The target was a bacterial HEAT repeat domain-containing protein.

Target sequence: MDHAQWQRIVGALRDVSDIDSAVAAAAELQASASSEDLQRLVALLTDESFFVREAAAWSLSDLGRVDVLPQLLAAYQRGFDEGHDNDGFSAALIDLVQSKSVESQTQLQALATANDSALRENAVWLLEFVRDALDGGAQSR

Starting nanobody, numbered sequentially along the chain: DVQLVESGGGLVQPGGSLRLSCAASESNIDLYAWAWYRQGPGEQRELVAVIALLDYAVYADSVKGRFTISRDNAKNMVYLLMSNLRPEDTAVYYCNRFGQEPWGQGTQVTVSS

Backbone model:
């Protein structure tokens, strides 16, 4: 995605006075983002706006980058700390870890040993959805 | 796809320091998360540290405050600076892309009095 398109999308995501444009920009980000945007998407996970962090999470989930889980879980916890319900963010995380269940199991098990308690707790929570996906595959026999 | 060469291990006294290095065969290591793992005698491989995108770092509880993960994107190198080493840190240390299976040979760290 070129610089001008990126700046327009991010500017619209941050504009709290025009919700229709912000929603359209989130959809455009998700449709247009590719692996070349990875670093910029990860940087949006620390944006001051909850809506921007959630939009970035959906794009990162679509890219299938389970190695971004540490930053995704930190942004997820920040939404709760700010008083948001986080349902959309939860859905992006669940989609990611269930679509990449084998890779996610290894990473989430490792993150469950981390010294940060929120990261540890959120990793344990996501492991339940990974287990459901893996058990569903095993039970299909 | 990525070739990994770990180095910098050795014999060190308790309280000592070592810096482990990991040479990746590819450029653009800043597009991935990298991790150090370790495996002690008769133990399972365990996470030590992760350096994620934009240099976000995560540590195992057992090494927090003593170990520092870092990388040099220009040199395609990942580092683990270990300080205040303890006998329980004795292990073979492995570097890899976080969550990936191709393992190098590792580098032995031995902490003994």
């Amino acid at each position: 995605m070129d610089h001008a398109q990126w700046q327009r999308i991010v500017g619209a995501l941050r504009d709290v006075s025009d919700i229709d444009s912000a929603v359209a920009a989130a959809a455009e980000l998700q449709a247009s983002a590719s692996s070349e945007d990875l670093q910029r998407l990860v940087a949006l996970l620390t944006d001051e706006s909850f809506f921007v962090r959630e939009a970035a999470a959906w794009s990162l989930s679509d890219l299938g980058r389970v190695d971004v889980l540490p930053q995704l879980l930190a942004a997820y916890q920040r939404g709760f700390d700010e008083g948001h319900d986080n349902d959309g963010f939860s859905a992006a995380l669940i989609d990611l870890v269930q679509s990449k269940s084998v890779e996610s199991q290894t990473q989430l098990q490792a993150l469950a040993t981390a010294n940060d308690s929120a990261l540890r707790e959120n990793a344990v929570w996501l492991l339940e959805f990974v287990r459901d996906a893996l058990d569903g595959g095993a039970q299909s026999r | 796809d990525v070739q990994l060469v770990e180095s910098g291990g050795g014999l060190v006294q308790p309280g000592g320091s070592l810096r482990l290095s990991c040479a990746a065969s590819e450029s653009n290591i800043d597009l991935y998360a990298w991790a150090w793992y370790r495996q002690g005698p008769g133990e399972q491989r365990e996470l030590v540290a992760v350096i994620a995108l934009l240099d976000y770092a995560v540590y195992a509880d057992s090494v927090k405050g003593r170990f520092t993960i870092s990388r040099d994107n220009a040199k395609n190198m990942v580092y683990l600076l270990m300080s205040n080493l303890r006998p329980e840190d004795t292990a073979v240390y492995y570097c890899n892309r976080f969550g990936q299976e191709p393992w190098g040979q590792g580098t032995q760290v031995t902490v003994s009095s």

All structures and binding outcomes described here were computed by a predictive model, not measured.

The first step made Leu53→Ile and Tyr56→Glu in the nanobody's CDR2. Leu53 had rested against target Leu38 and Val42, with a backbone hydrogen bond to Gln71, and Tyr56 had lain against target Pro70 and Gln71. Predicted binding was improved, and the variant became the current lead. Ile53 kept the leucine's contacts, Glu56 only grazed target Gln71, and binder Leu54 gained contact with target Gln39. The loop may have settled better, although the contacts did not clearly explain the gain.

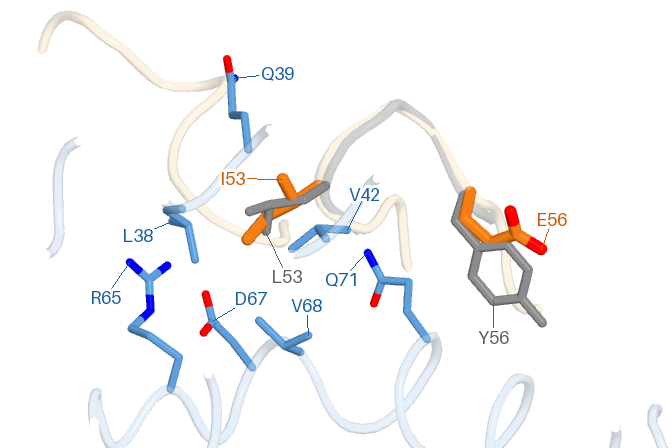
Leu53→Ile and Tyr56→Glu near target Leu38, Val42 and Gln71, with old side chains in gray, new ones in orange and target residues in blue. Here and below, any dashes link polar atoms that lie close in one sampled model; only those that persist from model to model count as bonds in the text.

The second step combined Asp30→Ser in CDR1 with Ala57→Thr in CDR2. Asp30 had hydrogen-bonded to target Gln39 through both backbone and side chain, while Ala57 had no stable partner. Predicted binding was reduced, so neither substitution was kept. Ser30 made the same bonds and Thr57 still did not engage the target, which left the decline unexplained.

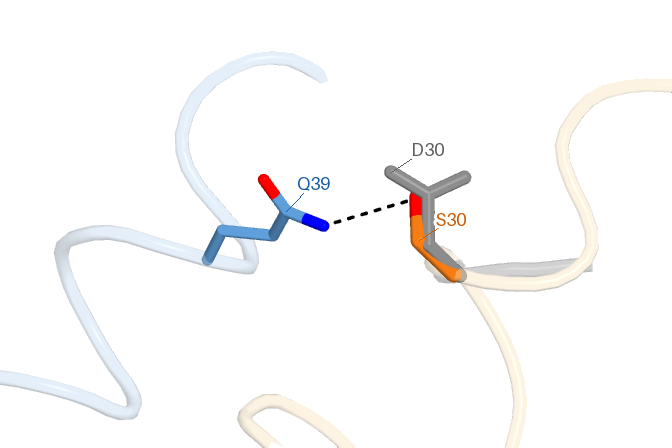
Asp30→Ser beside target Gln39.

Tyr32→Ser, Ala52→Trp and Phe98→Leu came next, one in each CDR. Tyr32 had brushed target Arg65 and Asp67, and Ala52 target Gln71. Phe98 had nestled among target Pro70, Gln107, Ala110 and Leu111, its backbone bonded to Gln107. This step greatly reduced predicted binding. No reliable complex was obtained, possibly because the ring at 98 was lost or because tryptophan crowded a site that had held alanine.

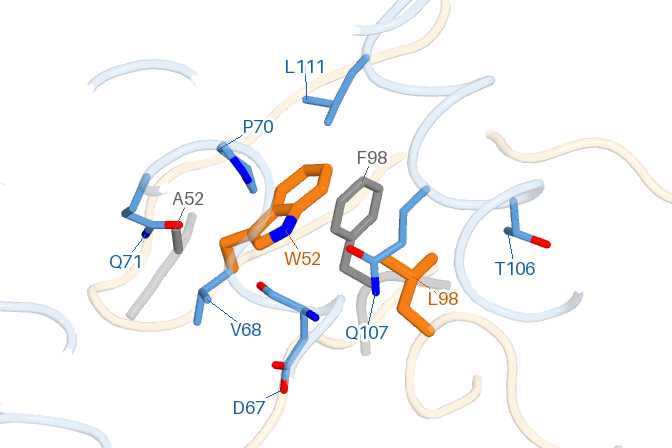
Phe98→Leu and Ala52→Trp with target Pro70, Gln71, Gln107 and Leu111.

The fourth step paired Tyr32→Phe with Ile53→Asp. Tyr32 had only skimmed target Arg65 and Asp67, whereas Ile53 had pressed against target Leu38 and Val42. Predicted binding was sharply reduced, and the nanobody could not be placed with confidence. Aspartate was the likelier cause, since burying a charge against hydrophobic side chains is costly, but its effect was not isolated.

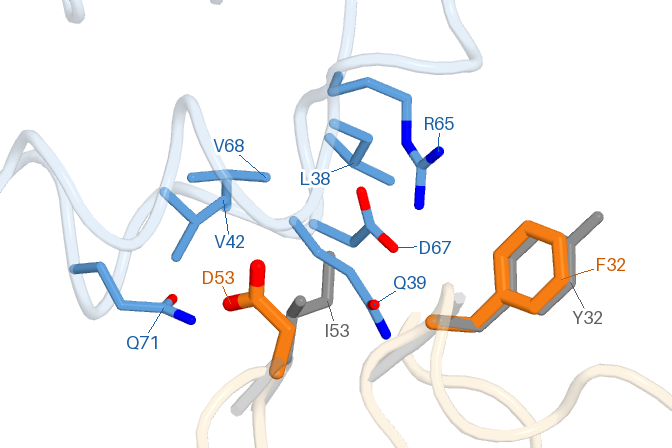
Ile53→Asp and Tyr32→Phe, overlaid on the earlier pose, near target Leu38, Val42 and Arg65.

Ala33→Asn, Ile53→Gln and Gly99→Leu were then tried together. The backbone of Ala33, in CDR1, had bonded to target Asp67. Ile53 had covered target Leu38 and Val42, and Gly99, in CDR3, had lightly touched target Thr106 and Gln107. The result was a large reduction in predicted binding, with no dependable pose. A polar amide may have suited position 53 poorly, and the larger residues at 33 and 99 may have lacked room.

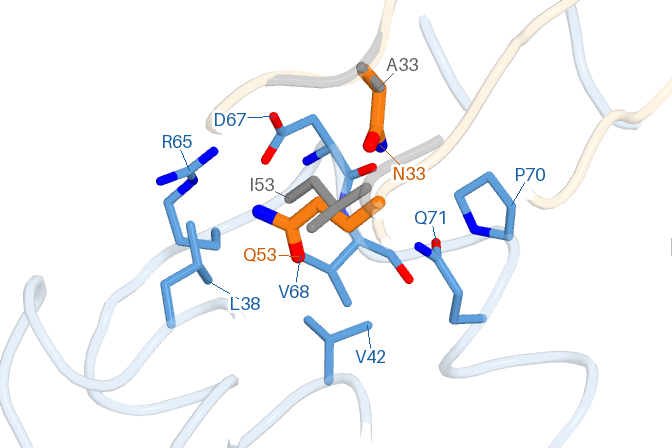
Ile53→Gln and Ala33→Asn, overlaid on the earlier pose, near target Leu38, Val42 and Asp67.

The sixth step introduced Leu54→Tyr and Tyr59→Ser in CDR2, along with Gly99→Thr. Leu54 had sat against Gln39, Val42 and Ala43 on a target helix, Tyr59 had shared a main-chain hydrogen bond with target Asn115, and Gly99 had grazed target Thr106 and Gln107. Predicted binding was greatly reduced, and the binding mode became uncertain. Serine could in principle have kept the main-chain bond, so a poor fit of tyrosine against the helix was one plausible reason.

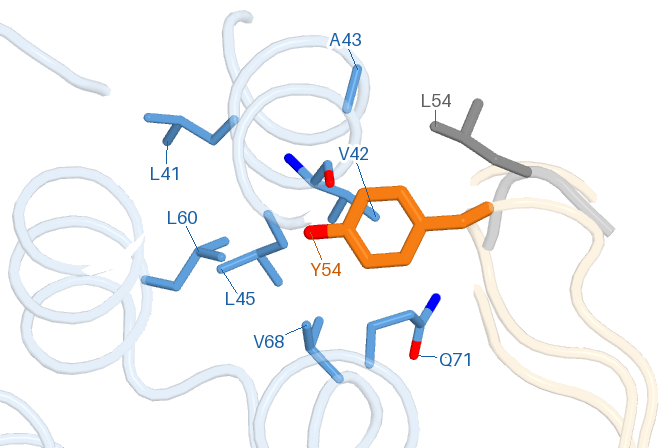
Leu54→Tyr, overlaid on the earlier pose, near target Val42, Ala43 and Leu45.

Leu31→Met in CDR1 was next combined with Phe98→Tyr. Leu31 had leaned on target Gln39 and bonded through its backbone to Arg65, while Phe98 had occupied the site around target Pro70 and Leu111. The pair reduced predicted binding by a wide margin and yielded no trustworthy complex. The tyrosine hydroxyl may have been hard to accommodate in a largely nonpolar site, though the flexible methionine could also have contributed.

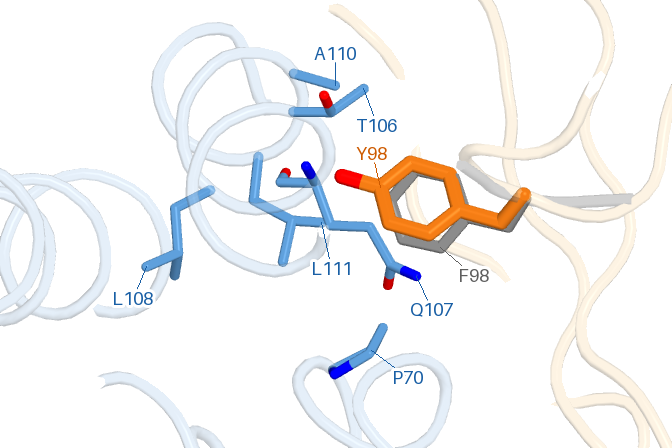
Phe98→Tyr, overlaid on the earlier pose, among target Pro70, Gln107, Ala110 and Leu111.

In the eighth step, Asn28→Asp in CDR1 accompanied Phe98→Leu. Asn28 had made no lasting contact, whereas Phe98 had touched target Pro70, Gln107, Ala110 and Leu111. Predicted binding was much reduced, and no convincing pose emerged. Because position 28 lay outside the interface, the result suggested that leucine could not replace the broad aromatic surface at 98, although an effect of the added charge was not excluded.

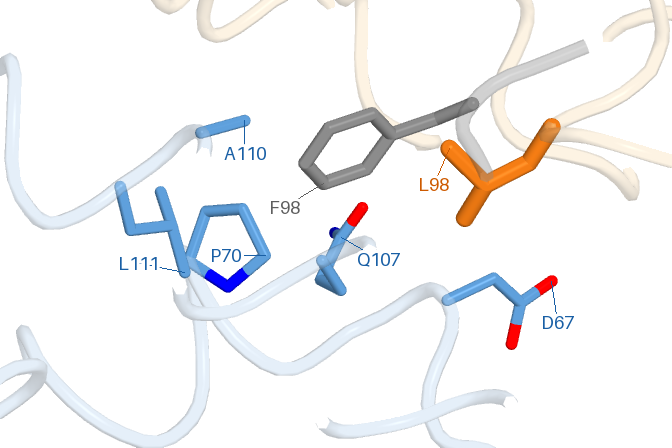
Phe98→Leu among target Asp67, Pro70, Gln107, Ala110 and Leu111.

The ninth step made Leu31→Tyr, Tyr59→Asp and Phe98→Trp. Leu31 had contacted target Gln39 and Arg65, Tyr59 had held target Asn115 only through the main chain, and Phe98 had lain among target Pro70, Gln107, Ala110 and Leu111. Predicted binding was greatly improved, and all three substitutions passed into the current lead.

Tyr31 hydrogen-bonded to the backbone of target Ser35 and lay against Leu38 and Arg65, keeping its backbone bond to the latter. Asp59 added a side-chain hydrogen bond and closer packing with target Asn115. Trp98 reached target Asp67 in place of Ala110 and retained the other contacts. Elsewhere, binder Glu56 and Val58 settled against target Gln71 and Pro70, respectively, while binder Asp61 lost its packing against Asn115. Larger aromatic surfaces and new hydrogen bonds probably accounted for the gain, but no single substitution could be credited.

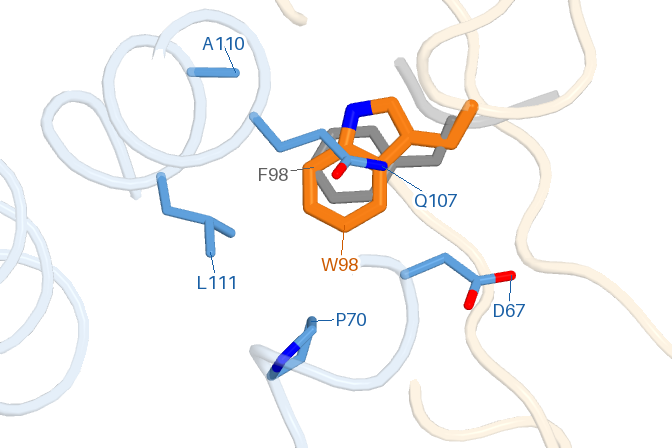
Phe98→Trp among target Asp67, Pro70, Gln107, Ala110 and Leu111.

Asp30→Asn, Leu54→Asp and Val58→Ile were applied to this new lead. The backbone of Asp30 had bonded to target Gln39, Leu54 had covered target Gln39, Val42 and Ala43, and Val58, in CDR2, had met target Pro70 and Leu119. A large reduction in predicted binding followed, with no reliable placement. The least conservative change, which put a carboxylate at the nonpolar contact of position 54, seemed the most likely cause.

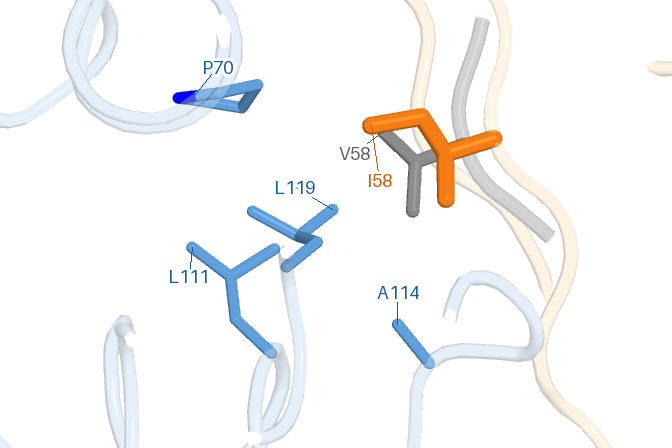
Val58→Ile, overlaid on the earlier pose, near target Pro70, Leu111 and Leu119.

The eleventh step joined Ala52→Ile to Trp98→Thr. Ala52 had made only glancing contact with target Pro70 and Gln71, while Trp98 had spanned target Asp67, Pro70, Gln107 and Leu111. Predicted binding was severely reduced, and the complex was poorly defined. Threonine was probably too small to stand in for the indole ring, and isoleucine may have crowded position 52.

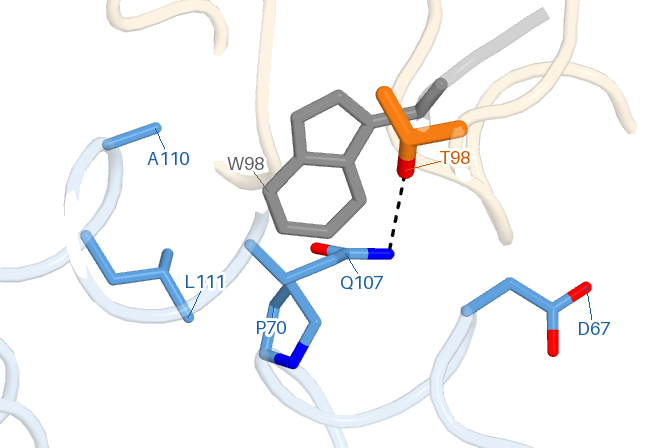
Trp98→Thr among target Asp67, Pro70, Gln107 and Leu111.

Ile53→Leu, Glu56→Asn and Val58→Met followed, all in CDR2. In the current lead, Ile53 had touched target Leu38 and Val68, Glu56 target Gln71, and Val58 target Pro70 and Leu119. Together the substitutions greatly reduced predicted binding and left no credible pose. Leucine had been accommodated at 53 in the starting design, so the longer methionine or the loss of glutamate appeared more suspect.

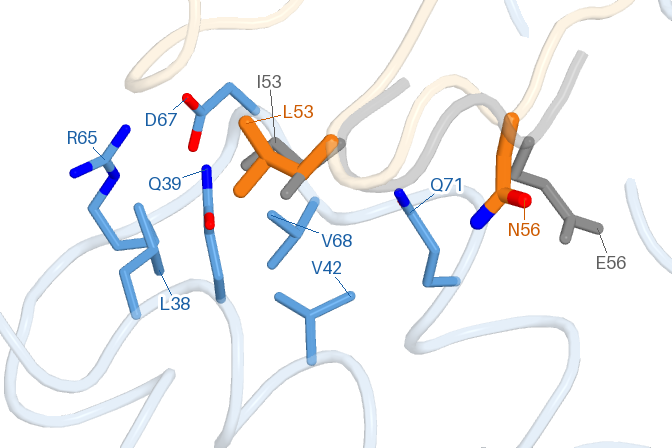
Ile53→Leu and Glu56→Asn near target Leu38, Val68 and Gln71.

The thirteenth step made Tyr31→Leu and Trp98→Leu. Tyr31 had engaged target Ser35, Leu38 and Arg65, and Trp98 had stretched from target Asp67 and Pro70 to Gln107 and Leu111. Predicted binding was strongly reduced, with the nanobody's position left uncertain. Leucine could offer neither the hydroxyl of tyrosine nor the flat surface of tryptophan, and both losses may have mattered.

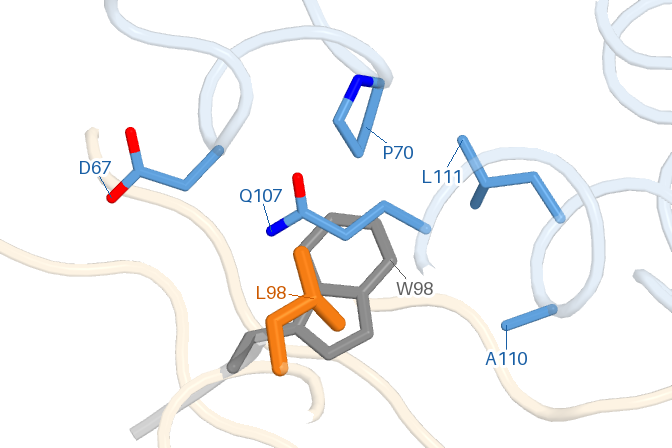
Trp98→Leu, overlaid on the earlier pose, among target Asp67, Pro70, Gln107 and Leu111.

Leu54→Gly was then paired with Gly99→Thr. Leu54 had rested on target Gln39, Val42 and Ala43, and Gly99 had scarcely reached target Gln107. Predicted binding was greatly reduced, although the contacts could still be examined. Gly54 made no stable contact, and binder Glu56 and Val58 lost their packing against target Gln71 and Pro70, respectively. Thr99 now met target Gln107 and binder Ala52 met target Gln71, but these gains apparently did not offset the missing leucine and the looser fit of CDR2.

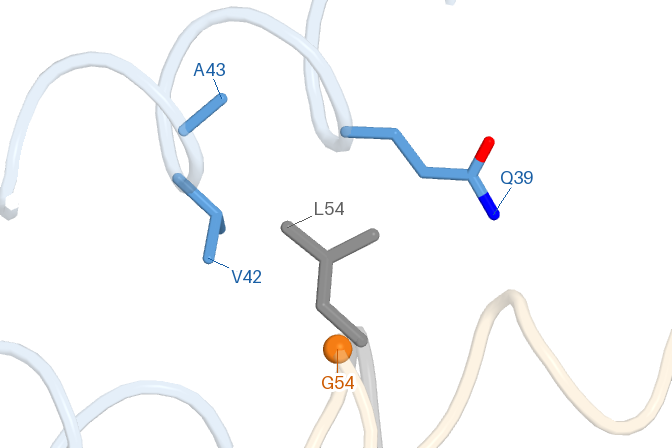
Leu54→Gly beside target Gln39, Val42 and Ala43.

The fifteenth step comprised Tyr32→His, Asp59→Ser and Gly99→Glu. Tyr32 had lain against target Arg65, Asp59 had bonded to target Asn115 through backbone and side chain, and Gly99 had brushed target Gln107. These changes reduced predicted binding heavily, and no dependable structure resulted. Weakened contacts with target Arg65 and Asn115, or a charged side chain in place of glycine, could each have been responsible.

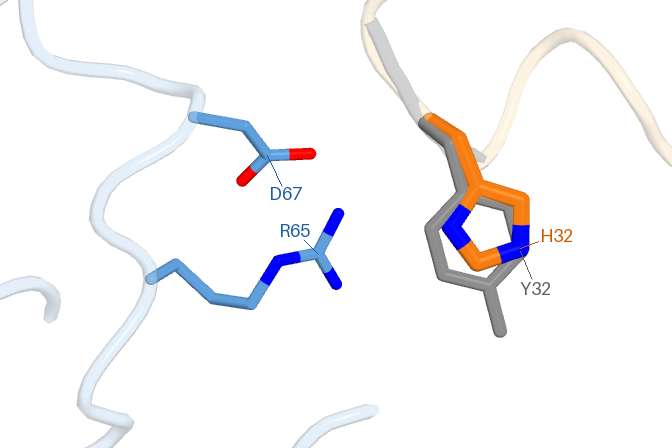
Tyr32→His, overlaid on the earlier pose, beside target Arg65 and Asp67.

Ile53→Lys, Leu54→Ile and Gly99→Arg were tested next. Ile53 had contacted target Leu38 and Val68, Leu54 had covered target Gln39, Val42 and Ala43, and Gly99 had just touched target Gln107. Predicted binding was greatly reduced, with no well-defined pose. Lysine probably suited the hydrophobic patch no better than aspartate or glutamine had, though the other substitutions may have shared the cost.

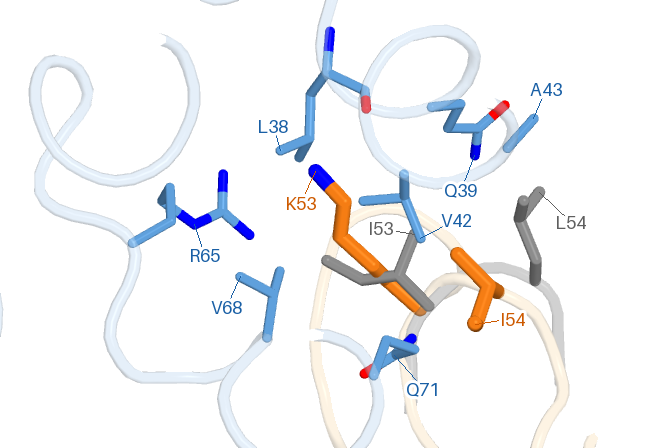
Ile53→Lys and Leu54→Ile, overlaid on the earlier pose, near target Leu38, Val42, Ala43 and Val68.

The best design overall came from the ninth step and carried Leu31→Tyr, Leu53→Ile, Tyr56→Glu, Tyr59→Asp and Phe98→Trp. Its predicted binding was greatly improved over the start, and its interface was modelled with confidence.

Final sequence: DVQLVESGGGLVQPGGSLRLSCAASESNIDYYAWAWYRQGPGEQRELVAVIAILDEAVDADSVKGRFTISRDNAKNMVYLLMSNLRPEDTAVYYCNRWGQEPWGQGTQVTVSS

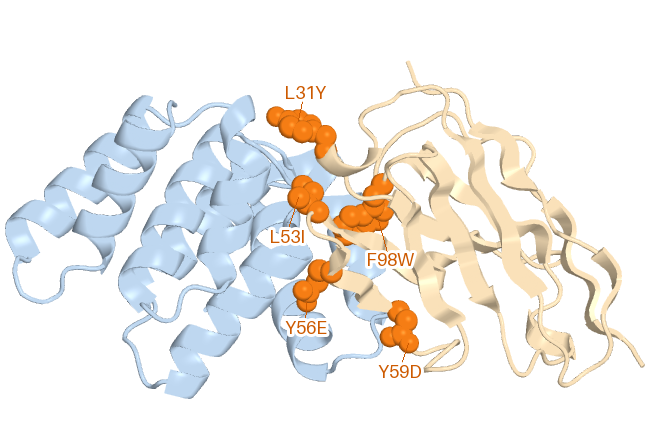
The whole final complex, with the target in pale blue, the nanobody in pale orange and side chains that differ from the start as orange spheres.

Against this target, the predictions favored a large aromatic residue at binder position 98, facing target Pro70, Gln107 and Leu111. Tryptophan appeared in the best design, and phenylalanine was accommodated. They also favored aliphatic residues in CDR2, with Ile53 and Leu54 on the target patch of Leu38, Val42, Ala43 and Val68, and Val58 against target Pro70 and Leu119. Around these nonpolar contacts, the preferred binder used Tyr31 and Asp59 to hydrogen-bond to target Ser35 and Asn115, set Glu56 against target Gln71, and kept backbone bonds to target Gln39, Arg65, Asp67, Gln71, Gln107, Thr113 and Asn115.

The predictions disfavored binders with polar or charged residues at 53, with glycine, aspartate or tyrosine at 54, or with leucine, threonine or tyrosine at 98. Every variant that enlarged binder Ala33, Ala52 or Gly99 also fared poorly. Because substitutions always came in groups, these preferences remained inferences, best supported at the repeatedly varied contact positions 53, 54 and 98.